Q: The target is 16S rRNA (guanine(966)-N(2))-methyltransferase RsmD: MYIIGGKLKGRKLANCKIGSIRPAMALVRKSIFDTLKDFVVNASILDLCAGSGALGIEALSRGAGDLTLVDSNKDAIKLIYKNLELCKLKAKVVFGKLPKVLNKIDVKNKSFNLIFLDPPYGRSDFIENVLKVLILNKLIAKDGLISIESEEKCNFLLPGELQLYKEKKYGNTRVTFLKQVII

The starting binder is this nanobody, numbered sequentially: QVQLVESGGGLVQAGDSLRLSCAASGRTDGILAMGWFRQALGKEREFVAVIILVIDKTYYTDSVKGRFTISRDNAKNTVYLQMNSLKPEDTAVYYCARFDPINYGGIINPEDVAYWGQGTQVTVSS

Here is the predicted structure of the unmutated complex.
């Protein structure tokens, strides 16, 4: 798995031994950041279900201001630390289960310009609960975007505070970009 | 709030060993790391060692590698710093530190620390 763009372009990341790097995954990551463009520059990034940290690290490579990575799997946490070390990057790493762990992130009134959610077994009720807690804890910056990766057939409801910004499809994968409703 | 209580400091001679202990009270969900900084007279606090508790990964500053070992007990609420082959340059106040969450990818700085202990004096005479 390789960083696609920015100052770390071409840097190899460690990955899980399960499965190989697929062209569709690299295409999805490229398309996400082609959609985000300069929005990532100086942004505060929250990477939920971070896995290897590839999305969050890509954002830092492209000029993000800071990164917080969240995962409940110890093997993912090991992989995140390895990849941060390989890239000589600083990021906050949080071990805990969504959505409960989000209550710890808001201690200092922190909000995020860009939030990635790519759950490994993304059910509509899980996604809806995470979105609800993000709103309740005021973790979404005023101009914030949420990027949600799900199966195309996963139909989750939007809270009234959020609206669709963009949607992209890649085979059975859908990426949904949400923003706050302007009041 | 989290409280950190250090013990084990003292006056020793060069070549001696000491073991520092840090007992933590309170806990937070997420990644928990604990470590040690030291501050010699007239100098800035500097990083010594850290353990990332969830994965038992350790990091050391170069000047203590091979001499100091950070570890923890099975209860996860106490960390230790075993200091072997002590040198006069190791003389400092040693502070326990707790990170929540931890920054990685460079020099671990005092501003990355969430909670400090009160410190324990280690004095190494020649």
């Amino acid at each position: 798995m390789y960083i696609i763009g920015g100052k770390l372009k071409g840097r190899k990341l460690a990955n899980c031994k399960i499965g190989s790097i697929r062209p569709a995954m690299a295409l999805v990551r490229k398309s996400i950041f082609d959609t985000l463009k300069d929005f990532v520059v100086n942004a505060s990034i929250l990477d939920l279900c971070a896995g290897s940290g590839a999305l969050g690290i890509e954002a830092l490579s492209r000029g993000a201001g800071d990164l917080t990575l969240v995962d409940s799997n110890k093997d993912a946490i090991k992989l995140i630390y390895k990849n941060l070390e390989l890239c000589k990057l600083k990021a906050k790493v949080v071990f805990g289960k969504l959505p409960k762990v989000l209550n710890k992130i808001d201690v200092k009134n922190k909000s995020f310009n860009l939030i990635f959610l790519d759950p490994p077994y993304g059910r509509s009720d899980f996604i809806e609960n995470v979105l609800k807690v993000l709103i309740l804890n005021k973790l979404i910056a005023k101009d914030g975007l949420i990027s949600i990766e799900s199966e195309e057939k996963c139909n989750f409801l939007l809270p009234g505070e959020l609206q669709l910004y963009k949607e992209k499809k890649y085979g059975n994968t859908r990426v949904t970009f949400l923003k706050q409703v302007i009041i | 709030q989290v409280q950190l209580v250090e013990s084990g400091g003292g006056l020793v001679q060069a070549g001696d060993s000491l073991r520092l202990s840090c007992a933590a009270s309170g806990r937070t969900d997420g990644i928990l790391a604990m470590g040690w900084f030291r501050q010699a007279l007239g100098k800035e606090r500097e990083f010594v060692a850290v353990i990332i508790l969830v994965i038992d990964k350790t990091y050391y500053t170069d000047s203590v590698k091979g001499r100091f070992t950070i570890s923890r007990d099975n209860a996860k609420n106490t960390v230790y710093l075993q200091m072997n082959s002590l040198k006069p340059e190791d003389t400092a106040v040693y502070y326990c530190a707790r990170f929540d969450p931890i920054n990685y990818g460079g020099i671990i700085n005092p501003e990355d620390v969430a909670y400090w202990g009160q410190g324990t004096q280690v004095t190494v005479s020649s």

A: All structures and binding effects discussed here are computed predictions, and none is measured.

Q: The first trial changes the binder from V to I at position 54 and N to D at position 103. What happens?

A: V54, in CDR2, rests against target K74 and F95, while N103, in CDR3, grazes target A91 and K92. The pair ranks worse than the starting design, which remains the parent, the best design so far. No reliable pose emerges to show which replacement matters.

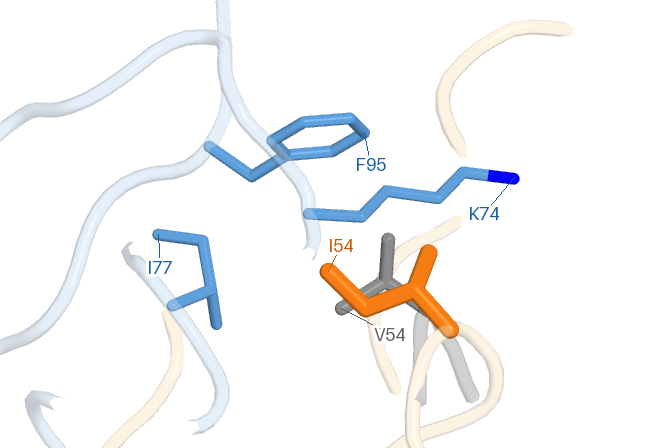
V to I at position 54 near target K74, I77 and F95, with the old side chain gray, the new one orange and target residues blue. The close-ups each come from a single predicted structure, whose polar contacts are dashed; the text counts only contacts that most of the models share.

Q: What about G to S at position 106?

A: This CDR3 glycine brushes target K90. Serine is disfavored by the calculation. Its placement is uncertain, but the loop may need glycine's flexibility.

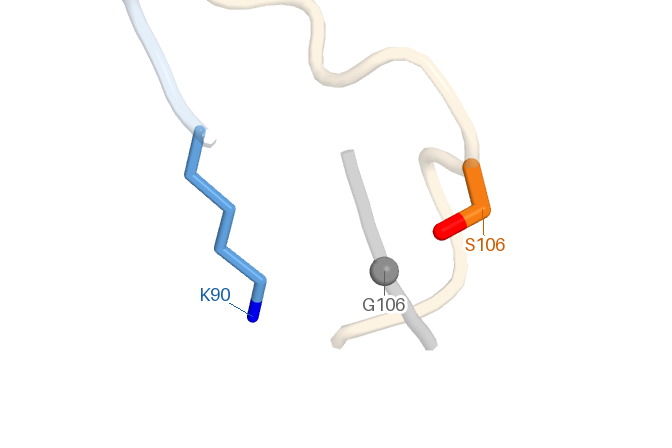
G to S at position 106, overlaid on the parent's pose, beside target K90.

Q: And D to I at position 29 with I to T at position 55?

A: D29, in CDR1, only skims target K104, whereas I55 lies against target I77, K78 and Y81. The variant ranks far worse, with no dependable pose. Smaller, polar threonine may cover that helix poorly, though its effect is not isolated.

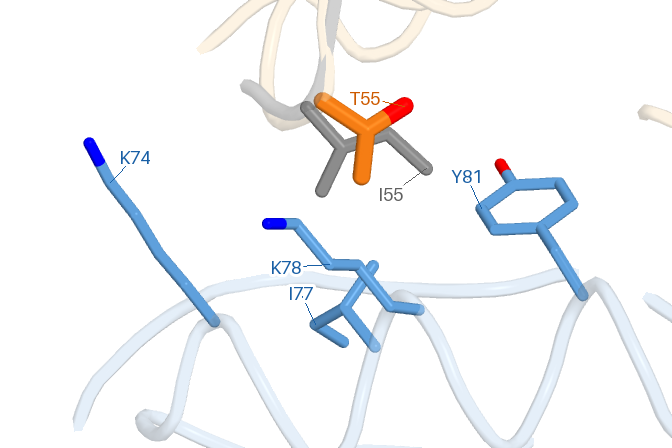
I to T at position 55, overlaid on the parent's pose, with target K74, I77, K78 and Y81.

Q: How about I to V at position 52 with I to L at position 107?

A: I52 contacts target Y81, and the backbone of I107 hydrogen-bonds to target K90. Together the replacements are expected to hurt greatly. The new contacts are unclear, but both changes are conservative, suggesting that exact shape matters at one or both sites.

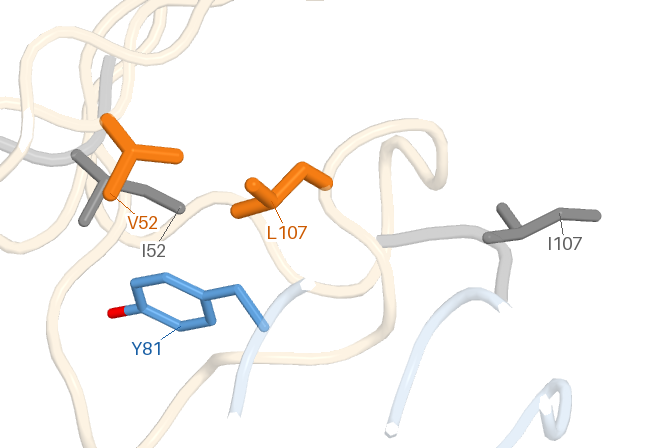
I to V at position 52 and I to L at position 107, with target Y81.

Q: What does I to V at position 31 do?

A: I31 has no consistent contact with the target, yet valine ranks worse. No trustworthy pose results, and the contacts offer no explanation.

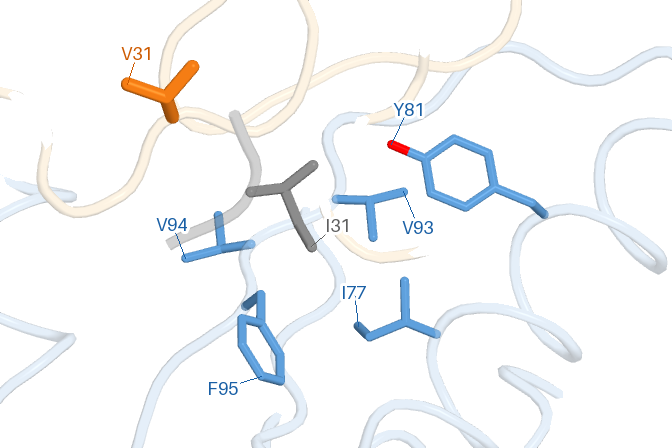
I to V at position 31, overlaid on the parent's pose, near target Y81, V93 and F95.

Q: And N to D at position 103 alone?

A: The asparagine lightly touches target A91 and K92. Aspartate is disfavored on its own too, leaving the pose unsettled. A nearby target lysine apparently does not guarantee that a negative charge fits.

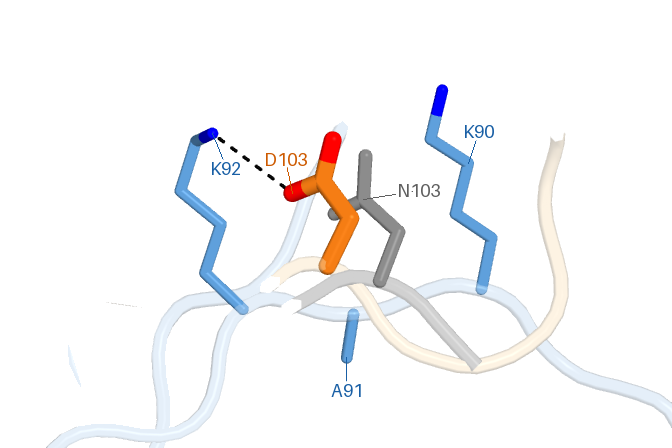
N to D at position 103, with target K90, A91 and K92.

Q: What comes of G to S at position 30 with G to R at position 105?

A: G30 makes no lasting contact, while G105 skims target L84, K88, L89 and K90. The calculation strongly disfavors the pair and gives no reliable pose. Bulky, positive arginine may sit badly beside those lysines, although serine could contribute.

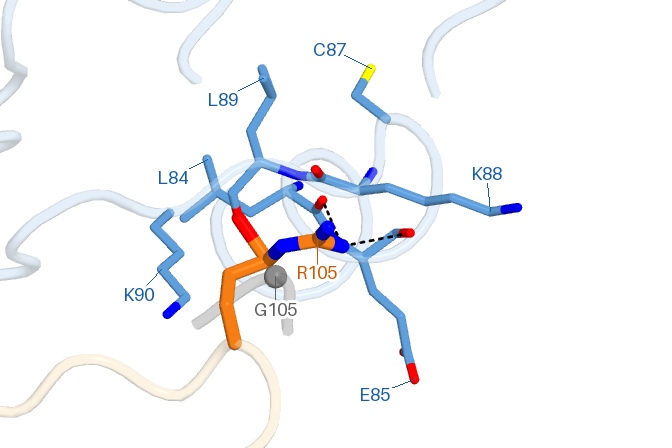
G to R at position 105, near target L84, K88, L89 and K90.

Q: What about P to Q at position 101?

A: Proline sits against target K92. Glutamine ranks far better, and this variant becomes the parent. The pose shifts: Q101 meets target V94 and hydrogen-bonds to the backbone of target K104. Binder D100 gains a backbone-to-backbone hydrogen bond with target F95 and a salt bridge with target K104, while binder V54 takes over from I55 against target I77. Glutamine offers a hydrogen-bond donor that proline lacks, and removing the ring probably lets CDR3 align with the target's strand.

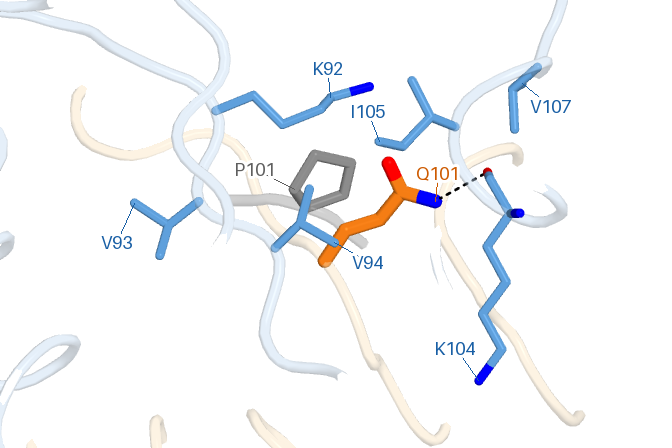
P to Q at position 101, with target K92, V94 and K104.

Q: How does that parent take I to Y at position 55 with G to S at position 105?

A: I55 leans on target K78 and Y81, and G105 grazes target K90. This combination ranks far worse, without a clear pose. Both side chains grow, so either could crowd the interface.

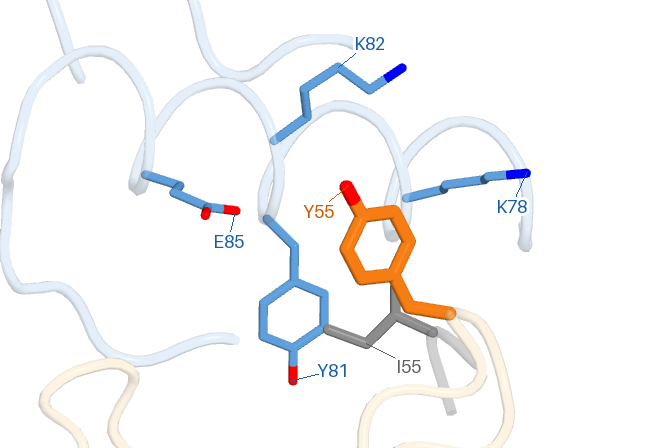
I to Y at position 55, with target K78, Y81, K82 and E85.

Q: And V to T at position 54 with D to Y at position 100?

A: V54 nestles among target K74, I77, K78 and F95. D100 bonds to the backbone of target F95 and pairs with target K104. The replacements are expected to hurt badly. The geometry is uncertain, but tyrosine cannot keep the salt bridge, and threonine brings a hydroxyl into largely nonpolar packing. Either may be responsible.

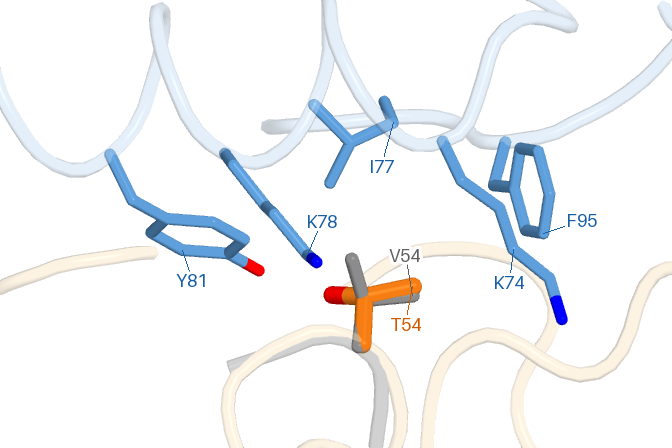
V to T at position 54, with target K74, I77, K78 and F95.

Q: What happens with L to W at position 32?

A: This CDR1 leucine rests on target F95. Tryptophan is strongly disfavored and yields no convincing pose. Its double ring may be too large for the space.

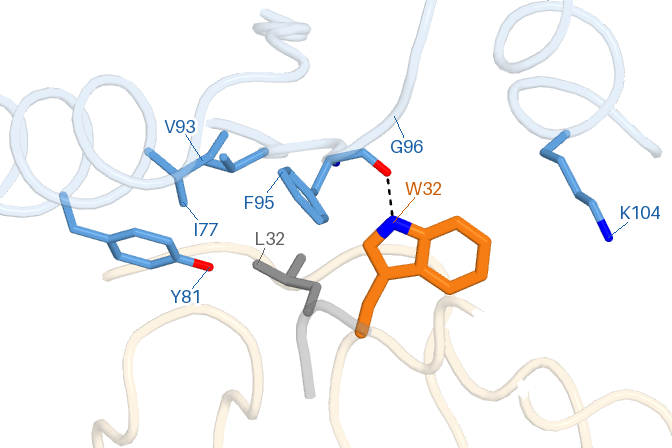
L to W at position 32, near target Y81, V93 and F95.

Q: And L to M at position 32 with I to P at position 102?

A: L32 contacts target F95, and I102 shares a backbone hydrogen bond with target V93. The variant ranks far worse, its placement unresolved. Proline lacks a backbone NH and may disrupt strand pairing, but methionine's share is unknown.

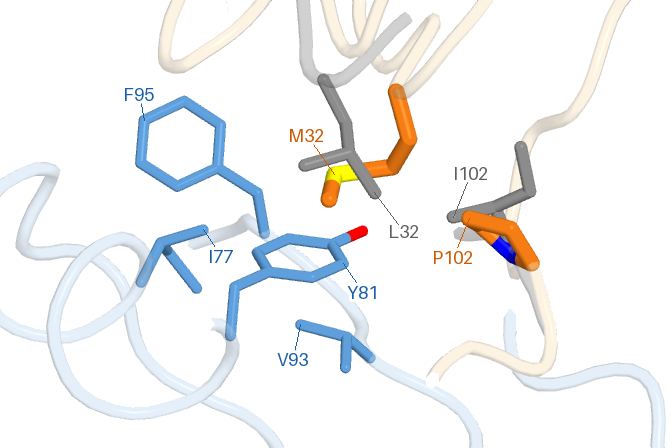
L to M at position 32 and I to P at position 102, with target V93 and F95.

Q: What about N to R at position 109?

A: N109 has no stable partner on the target. The ranking is essentially unchanged, so the parent stays. Arginine finds no steady partner either, which probably explains the indifference.

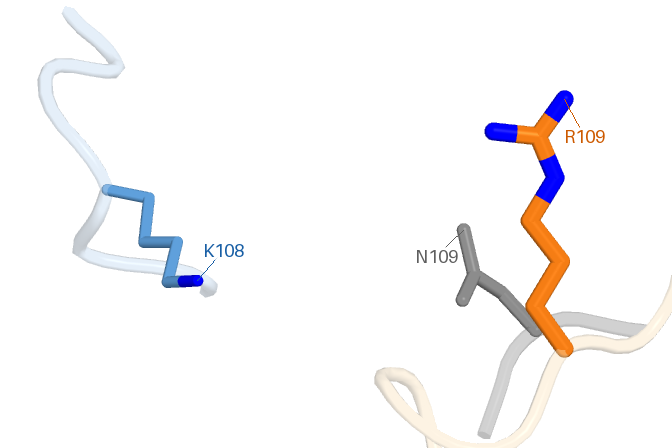
N to R at position 109, with target K108.

Q: How does I to L at position 102 fare?

A: Isoleucine pairs through its backbone with target V93. Leucine is strongly favored by the calculation and is carried forward. The backbone bond persists, and binder L32 now also reaches target V93. Moving the side chain's branch outward may ease neighboring packing, though the contacts only partly explain so large a gain.

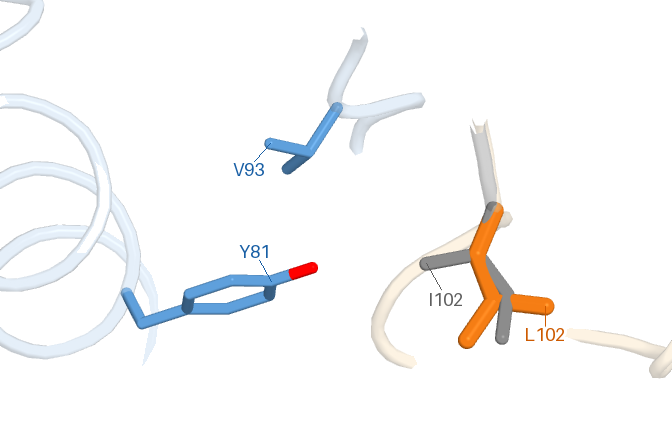
I to L at position 102, with target Y81 and V93.

Q: And Q to E at position 101?

A: Q101 lies against target V94 and hydrogen-bonds to the backbone of target K104. Glutamate ranks worse. It keeps the V94 contact and forms salt bridges with target K92 and K108, and binder D112 also pairs with that K108, but the bond to the target's backbone disappears. Like proline, glutamate has no side-chain donor, which seems to matter more here than added charge pairs.

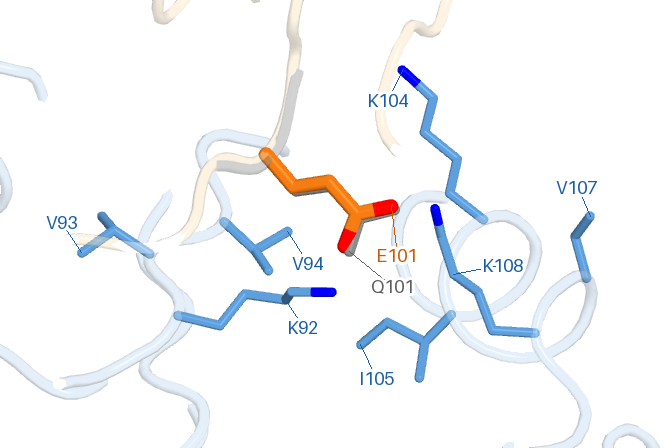
Q to E at position 101, with target K92, V94, K104 and K108.

Q: What about I to L at position 31 with D to E at position 100?

A: I31 brushes target F95, while D100 has its backbone bond to that residue and its salt bridge to target K104. The pair is expected to help and joins the parent. Both new residues keep those contacts. The backbone of binder G105 gains a hydrogen bond to target K90, binder L32 leaves target V93, and binder R27 no longer sits near target K100. The added bond and reduced repulsion may explain the gain, but neither replacement can be credited alone.

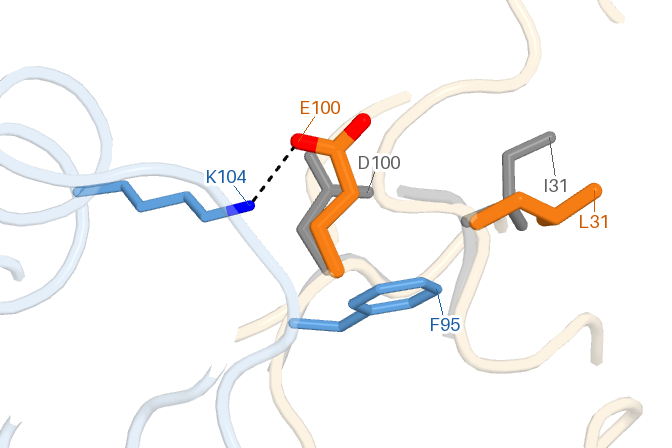
I to L at position 31 and D to E at position 100, with target F95 and K104.

Q: Which design is best overall?

A: It carries I to L at position 31, D to E at position 100, P to Q at position 101 and I to L at position 102. It ranks far better than the start and has a confidently predicted interface: QVQLVESGGGLVQAGDSLRLSCAASGRTDGLLAMGWFRQALGKEREFVAVIILVIDKTYYTDSVKGRFTISRDNAKNTVYLQMNSLKPEDTAVYYCARFEQLNYGGIINPEDVAYWGQGTQVTVSS

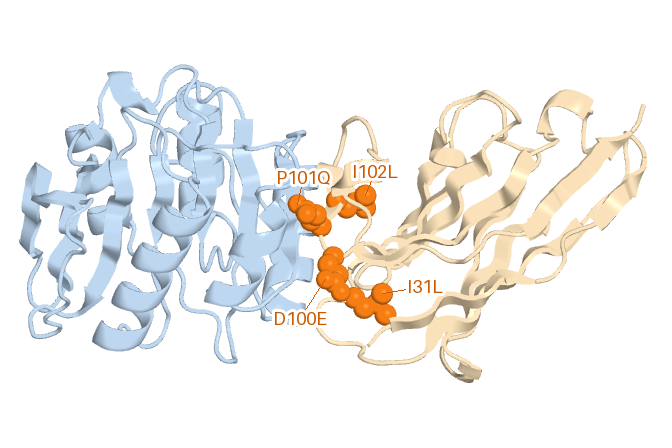
The final complex, with the target pale blue, the binder pale orange and side chains that differ from the start as orange spheres.

Q: What does this target want from a binder?

A: The predictions favor a CDR3 that follows the target's strand, with binder E100, L102 and Y104 bonding backbone to backbone with target F95, V93 and A91, respectively. They favor an acidic side chain at position 100 facing target K104, glutamine's donor at 101 and leucine at 102.

Alongside, binder L32, I52, I55 and Y104 surround target Y81, and binder V54 covers target K74, I77 and K78, suggesting a need for closely fitted, largely nonpolar side chains. Binder K57, E111 and D112 add modelled salt bridges to target E85, K108 and K92, respectively.

The predictions disfavor tryptophan at binder position 32, aspartate at 103, serine at 106 and trading the donor at 101 for a negative charge. Polar or bulkier replacements in the CDR2 patch, proline at 102 and losing glycine at 105 also look risky, though that evidence comes only from paired replacements.